The starting design was a 120-residue nanobody modelled against a DUF2960 family protein from Gammaproteobacteria. All structures and binding effects described here were computed, and none was measured.

Target sequence: MARIVRYTYKSETKEIPFSFREFHGPFEAAAAAEGIDISDFDTMLKQVEMASNNPGAVKDFRHSYFTKLGFSKVRFVKED

Starting nanobody: EVQLLESGGGEVQPGGSLRLSCAASGFTFDDYIDSWYRQAPGKQREWVSVIFDASSTLYAESVKGRFTISRDNAKNTLYLQMSSLRAEDTAVYYCARFIVPDKRITLGSWGQGTLVTVKP

Here is the predicted structure of the unmutated complex.
Amino acid sequence: MARIVRYTYKSETKEIPFSFREFHGPFEAAAAAEGIDISDFDTMLKQVEMASNNPGAVKDFRHSYFTKLGFSKVRFVKED
Amino acid sequence: EVQLLESGGGEVQPGGSLRLSCAASGFTFDDYIDSWYRQAPGKQREWVSVIFDASSTLYAESVKGRFTISRDNAKNTLYLQMSSLRAEDTAVYYCARFIVPDKRITLGSWGQGTLVTVKP
């Protein structure tokens, strides 16, 4: 059963198919769909995750980062 | 191109304090994410702190409660206030700015760094 990610990017809402074989989560899939290269940030985020030992703070930082890129309401949606 | 210049390093006794500065210049971009890194002799460069905006800061566990990152946007300057310094904080400290041009977030430039030495 395929999963669907819904997201809003700069006032435009889109839905895309999602697979855990390709992406760790909905934020990464949304960035790829908009052609946004996050490789340098992903490298930093891994270092932050390891060094901070605080998954909640890393989650909040990732959210703030994607908001700065122009994303909002990034989530899985229920599918029939 | 963003240019970054670190300053404020020096020698201190254990328990001492220093304030590092990072002056940014060059092209203006829409948004920035600023961070401090450090590299001790014979070790890999490690992340120390990041600031996204005034309410969004994170710290490595090893410095949390002792270091404070801040930014003065009017002066285009990033700061790292270090207190309760320990021998293991001895390193060259670098600032880095992530810039967001054309749907890309990329690391800008590194300066030469500023050396902090905490005497054993």

Residues are numbered sequentially along each chain, without an antibody numbering scheme. The nanobody sat on a mostly helical surface. Ile33 in CDR1 lay against the target's Tyr65 and Lys68, while Val50, Phe52 and Leu58 in CDR2 gathered around target Phe61. In the framework, Trp47 covered target Val48 and Ala51, and Glu61 made a backbone hydrogen bond to that alanine. CDR3 reached the target's Asp37, Asp40, Met44, Tyr65 and Leu69.

## Round 1: F98P

Phe98 in CDR3, which rested against the target's Asp40 and Met44, became proline. The edit was predicted to stabilize the complex, and this variant became the parent sequence, the design on which further edits were made and judged.

Pro98 had no lasting contact with the target, but CDR2 engaged more fully: Val50 met target Met44, Phe52 met target Asp60, and Asp53 hydrogen-bonded to target Ser64. Meanwhile, the binder's Ile105 left target Tyr65 and Leu69. Proline is small and restricts the backbone, so it may have reshaped CDR3 and let CDR2 settle closer.

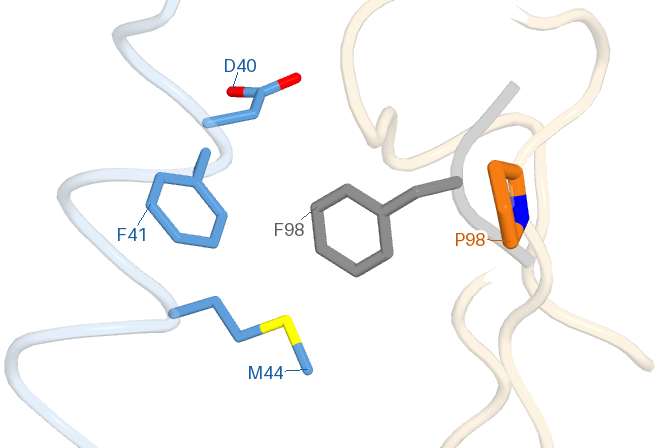
F98P is shown with the old side chain in gray, the new one in orange, and target Asp40, Phe41 and Met44 in blue. The close-ups each come from a single predicted structure, whose polar contacts are dashed; only those that persist from model to model count as bonds in the text.

## Round 2: I105V

Ile105 in CDR3, now only grazing the target's Asp40, Phe41 and Met44, was shortened to valine. The predicted effect was strongly negative. The variant could not be placed reliably on the target. Such light contacts hardly explain the cost of removing one carbon, though isoleucine may have supported the loop's shape.

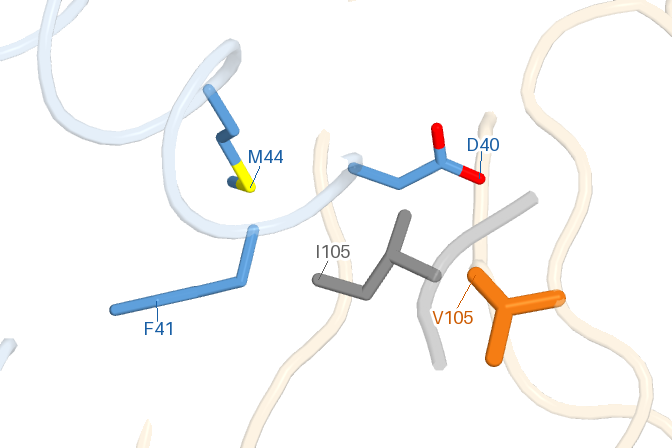
I105V is shown beside target Asp40, Phe41 and Met44.

## Round 3: P98R and K103G

This round put arginine in place of Pro98 and glycine in place of Lys103, two CDR3 residues without persistent target contacts. Together, the edits were predicted to destabilize the complex severely. No trustworthy arrangement emerged. Glycine could have loosened the loop, but its effect could not be separated from that of arginine.

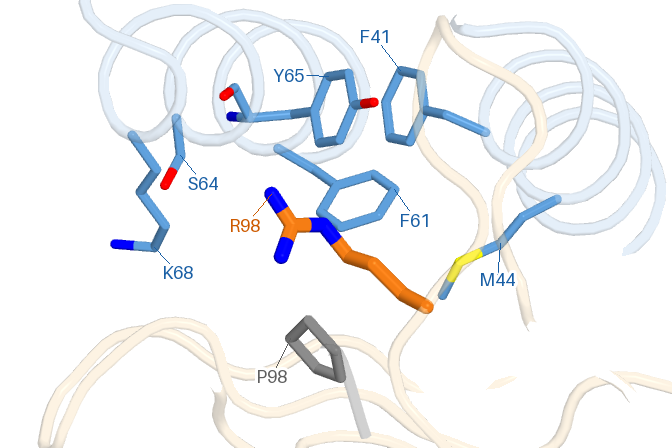
P98R appears with target Phe41, Met44, Phe61, Ser64, Tyr65 and Lys68.

## Round 4: S56N and I105V

Ser56 in CDR2, which had no regular target partner, became asparagine, while Ile105, brushing target Asp40, Phe41 and Met44, became valine. The pair was predicted to be very harmful, and the nanobody's placement was uncertain. Since I105V had done similar damage alone, the result said little about asparagine.

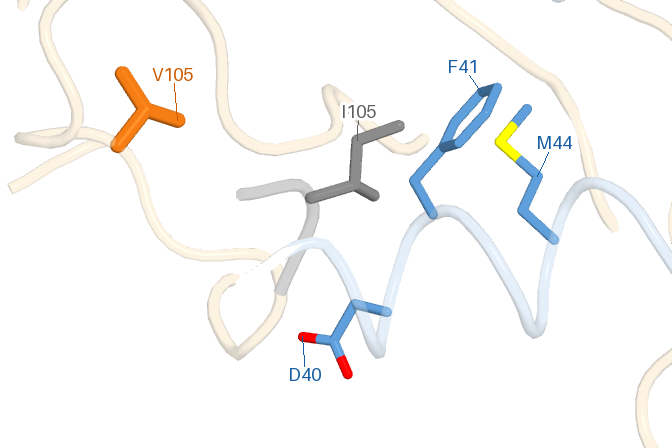
I105V is drawn near target Asp40, Phe41 and Met44.

## Round 5: P98R and V100I

Within CDR3, Pro98 became arginine and Val100 grew to isoleucine. Neither old residue touched the target consistently in the parent sequence. A large negative effect was predicted. With no dependable model of the complex, contacts offered no explanation, and neither edit could be singled out.

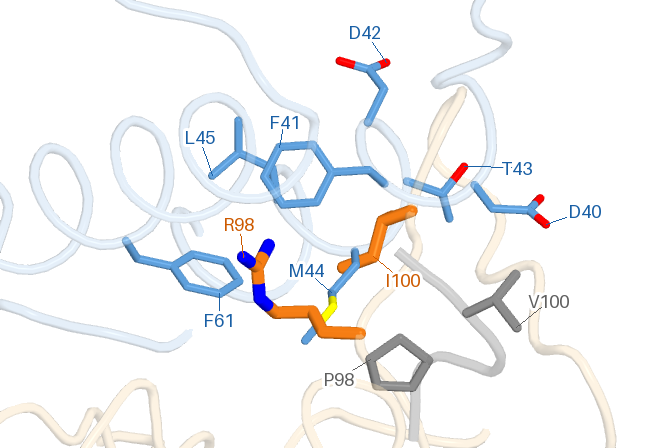
P98R and V100I appear with target Asp40, Phe41, Asp42, Thr43, Met44, Leu45 and Phe61.

## Round 6: R104D and T106H

In CDR3, Arg104 lightly touched target Asp37, and Thr106 skimmed target Asp40. Changing them to aspartate and histidine, respectively, was predicted to destabilize the complex greatly. The binding geometry was unresolved. A new negative charge near two target aspartates might have been repelled, although the bulkier histidine could also have contributed.

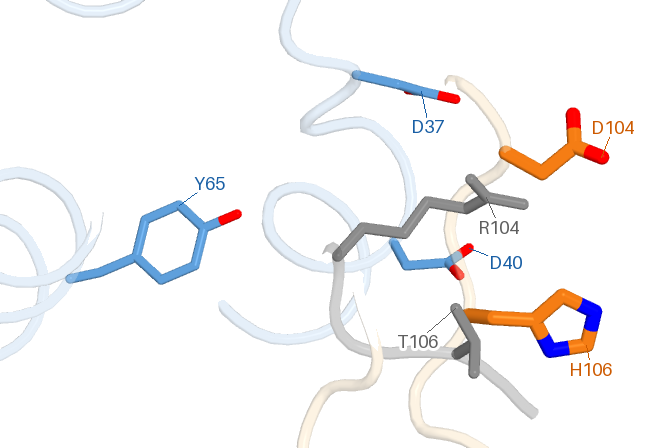
R104D and T106H are shown with target Asp37, Asp40 and Tyr65.

## Round 7: R104Y

Here the binder's Arg104, with its glancing contact to target Asp37, was changed alone to tyrosine. This was predicted to be very harmful and gave no reliable placement. Tyrosine is uncharged, so the loss of arginine near an acidic patch may be a better explanation than repulsion for both results at this position.

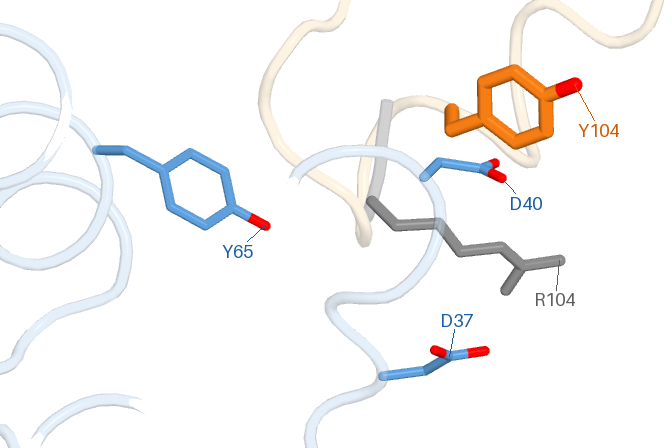
R104Y is shown with target Asp37, Asp40 and Tyr65.

## Round 8: I33V and R104N

Ile33 in CDR1, nestled against the target's Phe61, Tyr65 and Lys68, became valine, and Arg104 in CDR3, just reaching target Asp37, became asparagine. The predicted effect was sharply negative. No convincing complex was obtained. Thinner hydrophobic packing may have mattered, but replacing the arginine could have been enough.

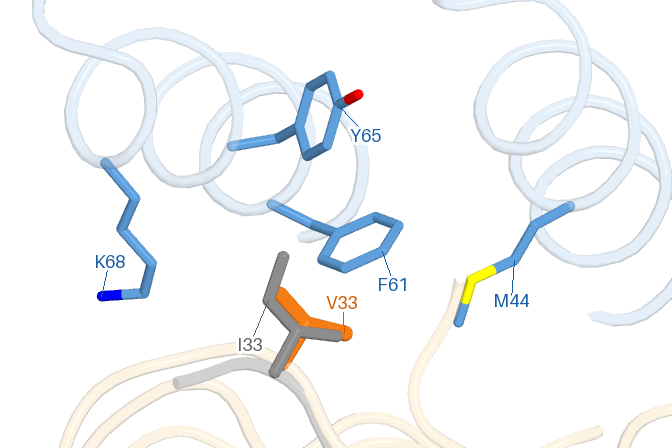
I33V appears among target Met44, Phe61, Tyr65 and Lys68.

## Round 9: D53Y and D102E

Asp53 in CDR2 became tyrosine, and Asp102 in CDR3 became glutamate. The former had a hydrogen bond to target Ser64 and a salt bridge to target Lys68, while the latter had no stable contact. The combination was predicted to destabilize the complex heavily, leaving its geometry in doubt. Tyrosine cannot form that salt bridge, a plausible cause, though neither edit was tested alone.

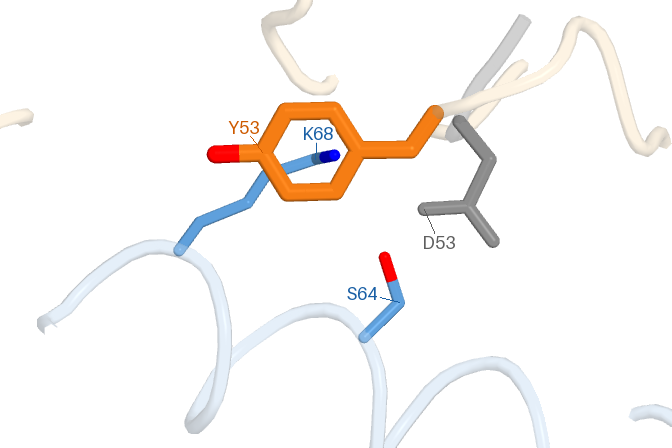
D53Y is drawn with target Ser64 and Lys68.

## Round 10: P101I

Isoleucine replaced Pro101, a CDR3 residue at the fringe of target Lys68 and Leu69. The edit was predicted to be harmful.

Ile101 found no lasting partner. The binder's Lys103 gained contacts with target Gly35 and Asp37, and its Ile105 with target Ile36, but framework Tyr37 lost a hydrogen bond to target Gln47. Removing proline probably let the loop rearrange, and the new contacts apparently did not repay the cost.

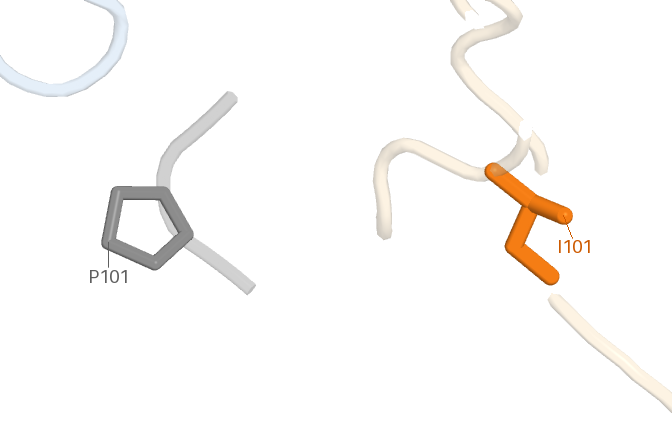
P101I is shown with no target residue near enough to draw.

## Round 11: I99L

Ile99 in CDR3, which made no sustained target contact, was swapped for its isomer leucine. The predicted effect was large and negative. Leu99 also stayed out of the interface, yet the nanobody shifted and its Tyr37 lost the hydrogen bond to target Gln47. Isoleucine branches closer to the backbone, which may have helped hold the loop in shape.

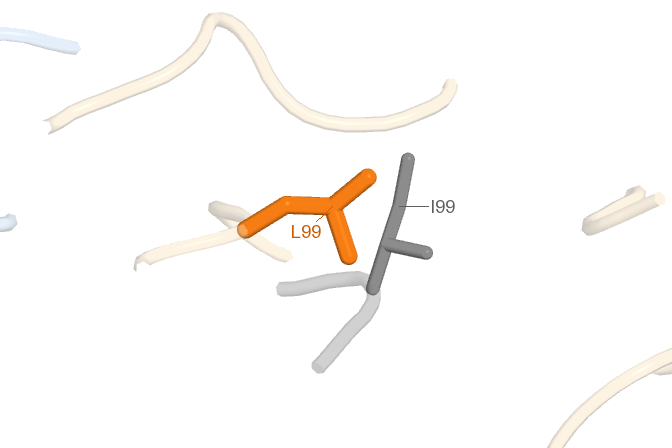
I99L is shown without target residues, as none lay close by.

## Round 12: Y32P

Tyr32 in CDR1, in faint contact with target Lys68, became proline. This was predicted to destabilize the complex strongly. Pro32 did not engage the target steadily, and the nanobody bound in a different arrangement in the model. Proline may have distorted the backbone that positioned the neighbouring Ile33.

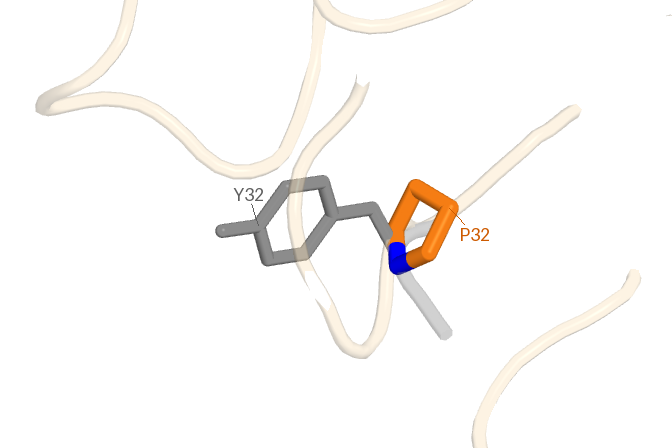
Y32P appears with no target residue within drawing range.

## Round 13: I33L

The binder's Ile33, seated against target Phe61, Tyr65 and Lys68, was changed to leucine. The swap was predicted to be highly harmful, and no credible placement resulted. Because size and hydrophobicity were preserved, this site probably depended on the particular shape of isoleucine.

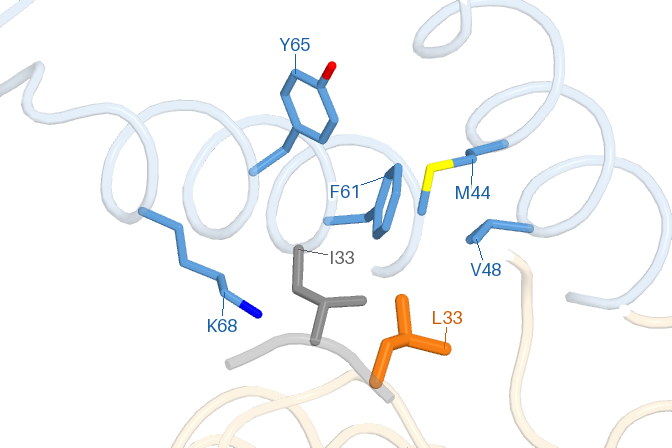
I33L is shown among target Met44, Val48, Phe61, Tyr65 and Lys68.

## Round 14: S55G and G108Q

Ser55 in CDR2 became glycine, and Gly108 in CDR3 became glutamine. Neither had been in steady contact with the target. The predicted effect was negative. The new residues also lacked partners, but the nanobody sat differently. Adding or removing glycine alters backbone freedom, so either edit might have acted through loop shape.

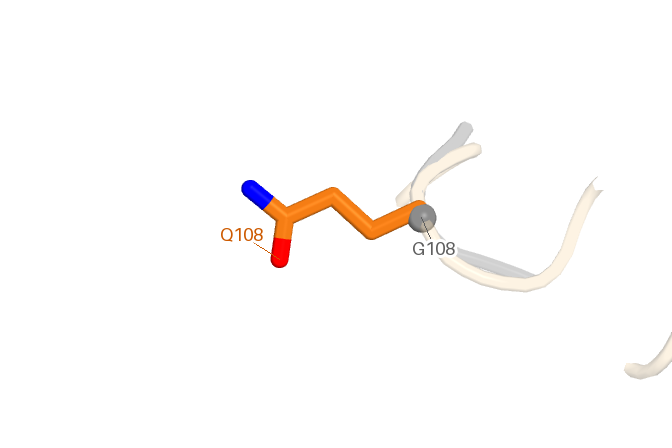
G108Q is shown with no target residue close enough to include.

## Round 15: A54D and P98Y

Aspartate replaced Ala54 in CDR2, and tyrosine replaced Pro98 in CDR3, both positions then lacking regular target contacts. These edits were predicted to be very harmful, and the complex could not be modelled with confidence. Tyrosine resembles the original phenylalanine and may have undone the gain of round 1, but the added charge could equally have been responsible.

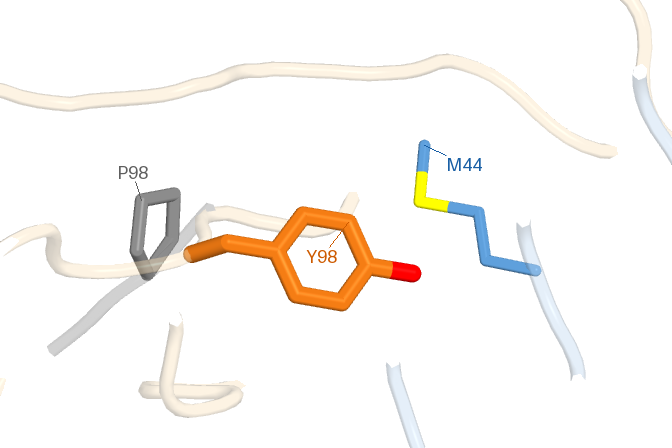
P98Y is drawn beside target Met44.

## Round 16: P98R and G108Q

The parent sequence still carried only F98P. Its Pro98 and Gly108, neither holding a target contact, became arginine and glutamine. The pair was predicted to stabilize the complex, and both edits were carried forward.

Arg98 lay against target Asp40 and Met44 and formed a salt bridge with the aspartate, while Gln108 had no consistent partner. As the nanobody shifted, its Tyr37 pressed against target Gln47, and its Phe52 gained contact with target Tyr65 and a backbone hydrogen bond to target Lys68. The binder's Ile33, Trp47 and Phe52 lost contact with target Phe61, Ser52 and Asp60, respectively.

Arginine suits this patch chemically, offering an aliphatic stem to methionine and a positive tip to aspartate. Yet it had fared badly with other partners in rounds 3 and 5, as had G108Q in round 14, so the benefit seemed to depend on the combination.

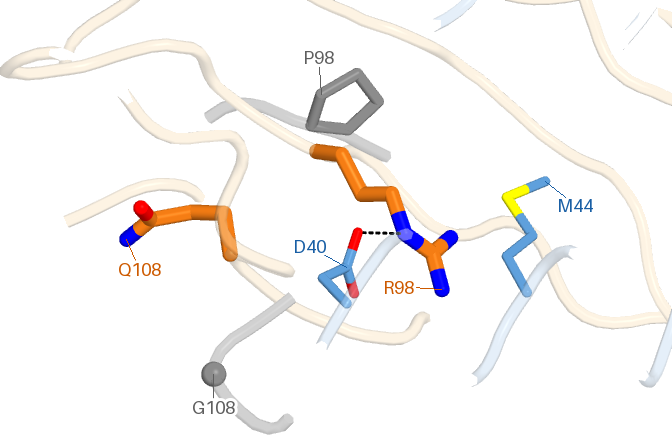
P98R and G108Q are shown with target Asp40 and Met44.

## Round 17: S56N and V100I

In the new parent sequence, Ser56 hydrogen-bonded to target Ser64, and Val100 grazed target Lys68. They became asparagine and isoleucine, respectively. The edits were predicted to be helpful, and both were kept.

Asn56 preserved the hydrogen bond, and Ile100 made fuller contact with target Lys68. The binder's Phe52 also closed on that lysine, and its Lys103 reached target Lys10. Its Ile33 left target Tyr65, while framework Arg71 no longer sat near the like charge of target Lys68. Better packing along the lysine and less repulsion may explain the gain, though neither edit was isolated. Both had appeared in rejected pairs, a reminder that a poor pair does not rule out its members.

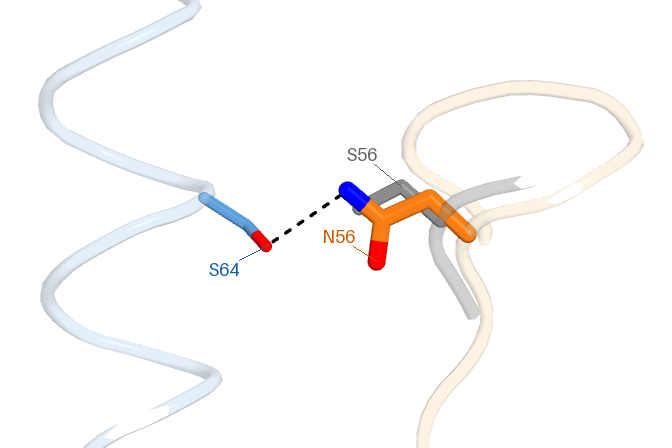
S56N is shown next to target Ser64.

## The resulting design

The best design came from round 17 and carried S56N, F98R (by way of proline), V100I and G108Q. Together, these were predicted to stabilize the complex greatly relative to the start, and the interface was modelled with confidence.

Final nanobody: EVQLLESGGGEVQPGGSLRLSCAASGFTFDDYIDSWYRQAPGKQREWVSVIFDASNTLYAESVKGRFTISRDNAKNTLYLQMSSLRAEDTAVYYCARRIIPDKRITLQSWGQGTLVTVKP

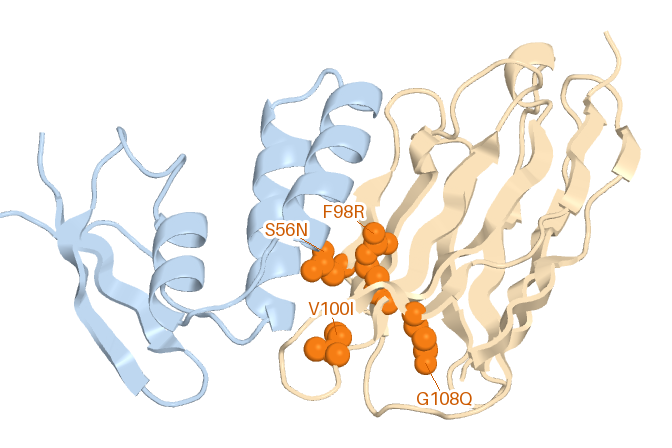
The whole complex is shown with the target in pale blue, the binder in pale orange, and side chains that differ from the start as orange spheres.

The predictions favored hydrophobic and aromatic side chains across the target's helices: binder Trp47 on target Gln47, Val48 and Ala51, Val50 on target Met44, Phe52 and Leu58 around target Phe61, and Ile105 on target Tyr65, Lys68 and Leu69. Target Lys68 was a focal point, also covered by the binder's Ile33, Phe52 and Ile100 and paired with its acidic Asp31. Polar partners completed the site, with binder Tyr37 hydrogen-bonding to target Gln47, Asn56 to target Ser64, and the Glu61 backbone to target Ala51. Arginine at binder position 98 matched target Asp40, but was favored only alongside Gln108.

On the F98P background where they were tried, the predictions argued against even conservative replacements of binder Ile33, Ile99 or Ile105, against proline at position 32, and against giving up Pro101, Arg104 or, less certainly, Asp53. They favored preserving the residues that probably shape the loops, even those that scarcely touch the target.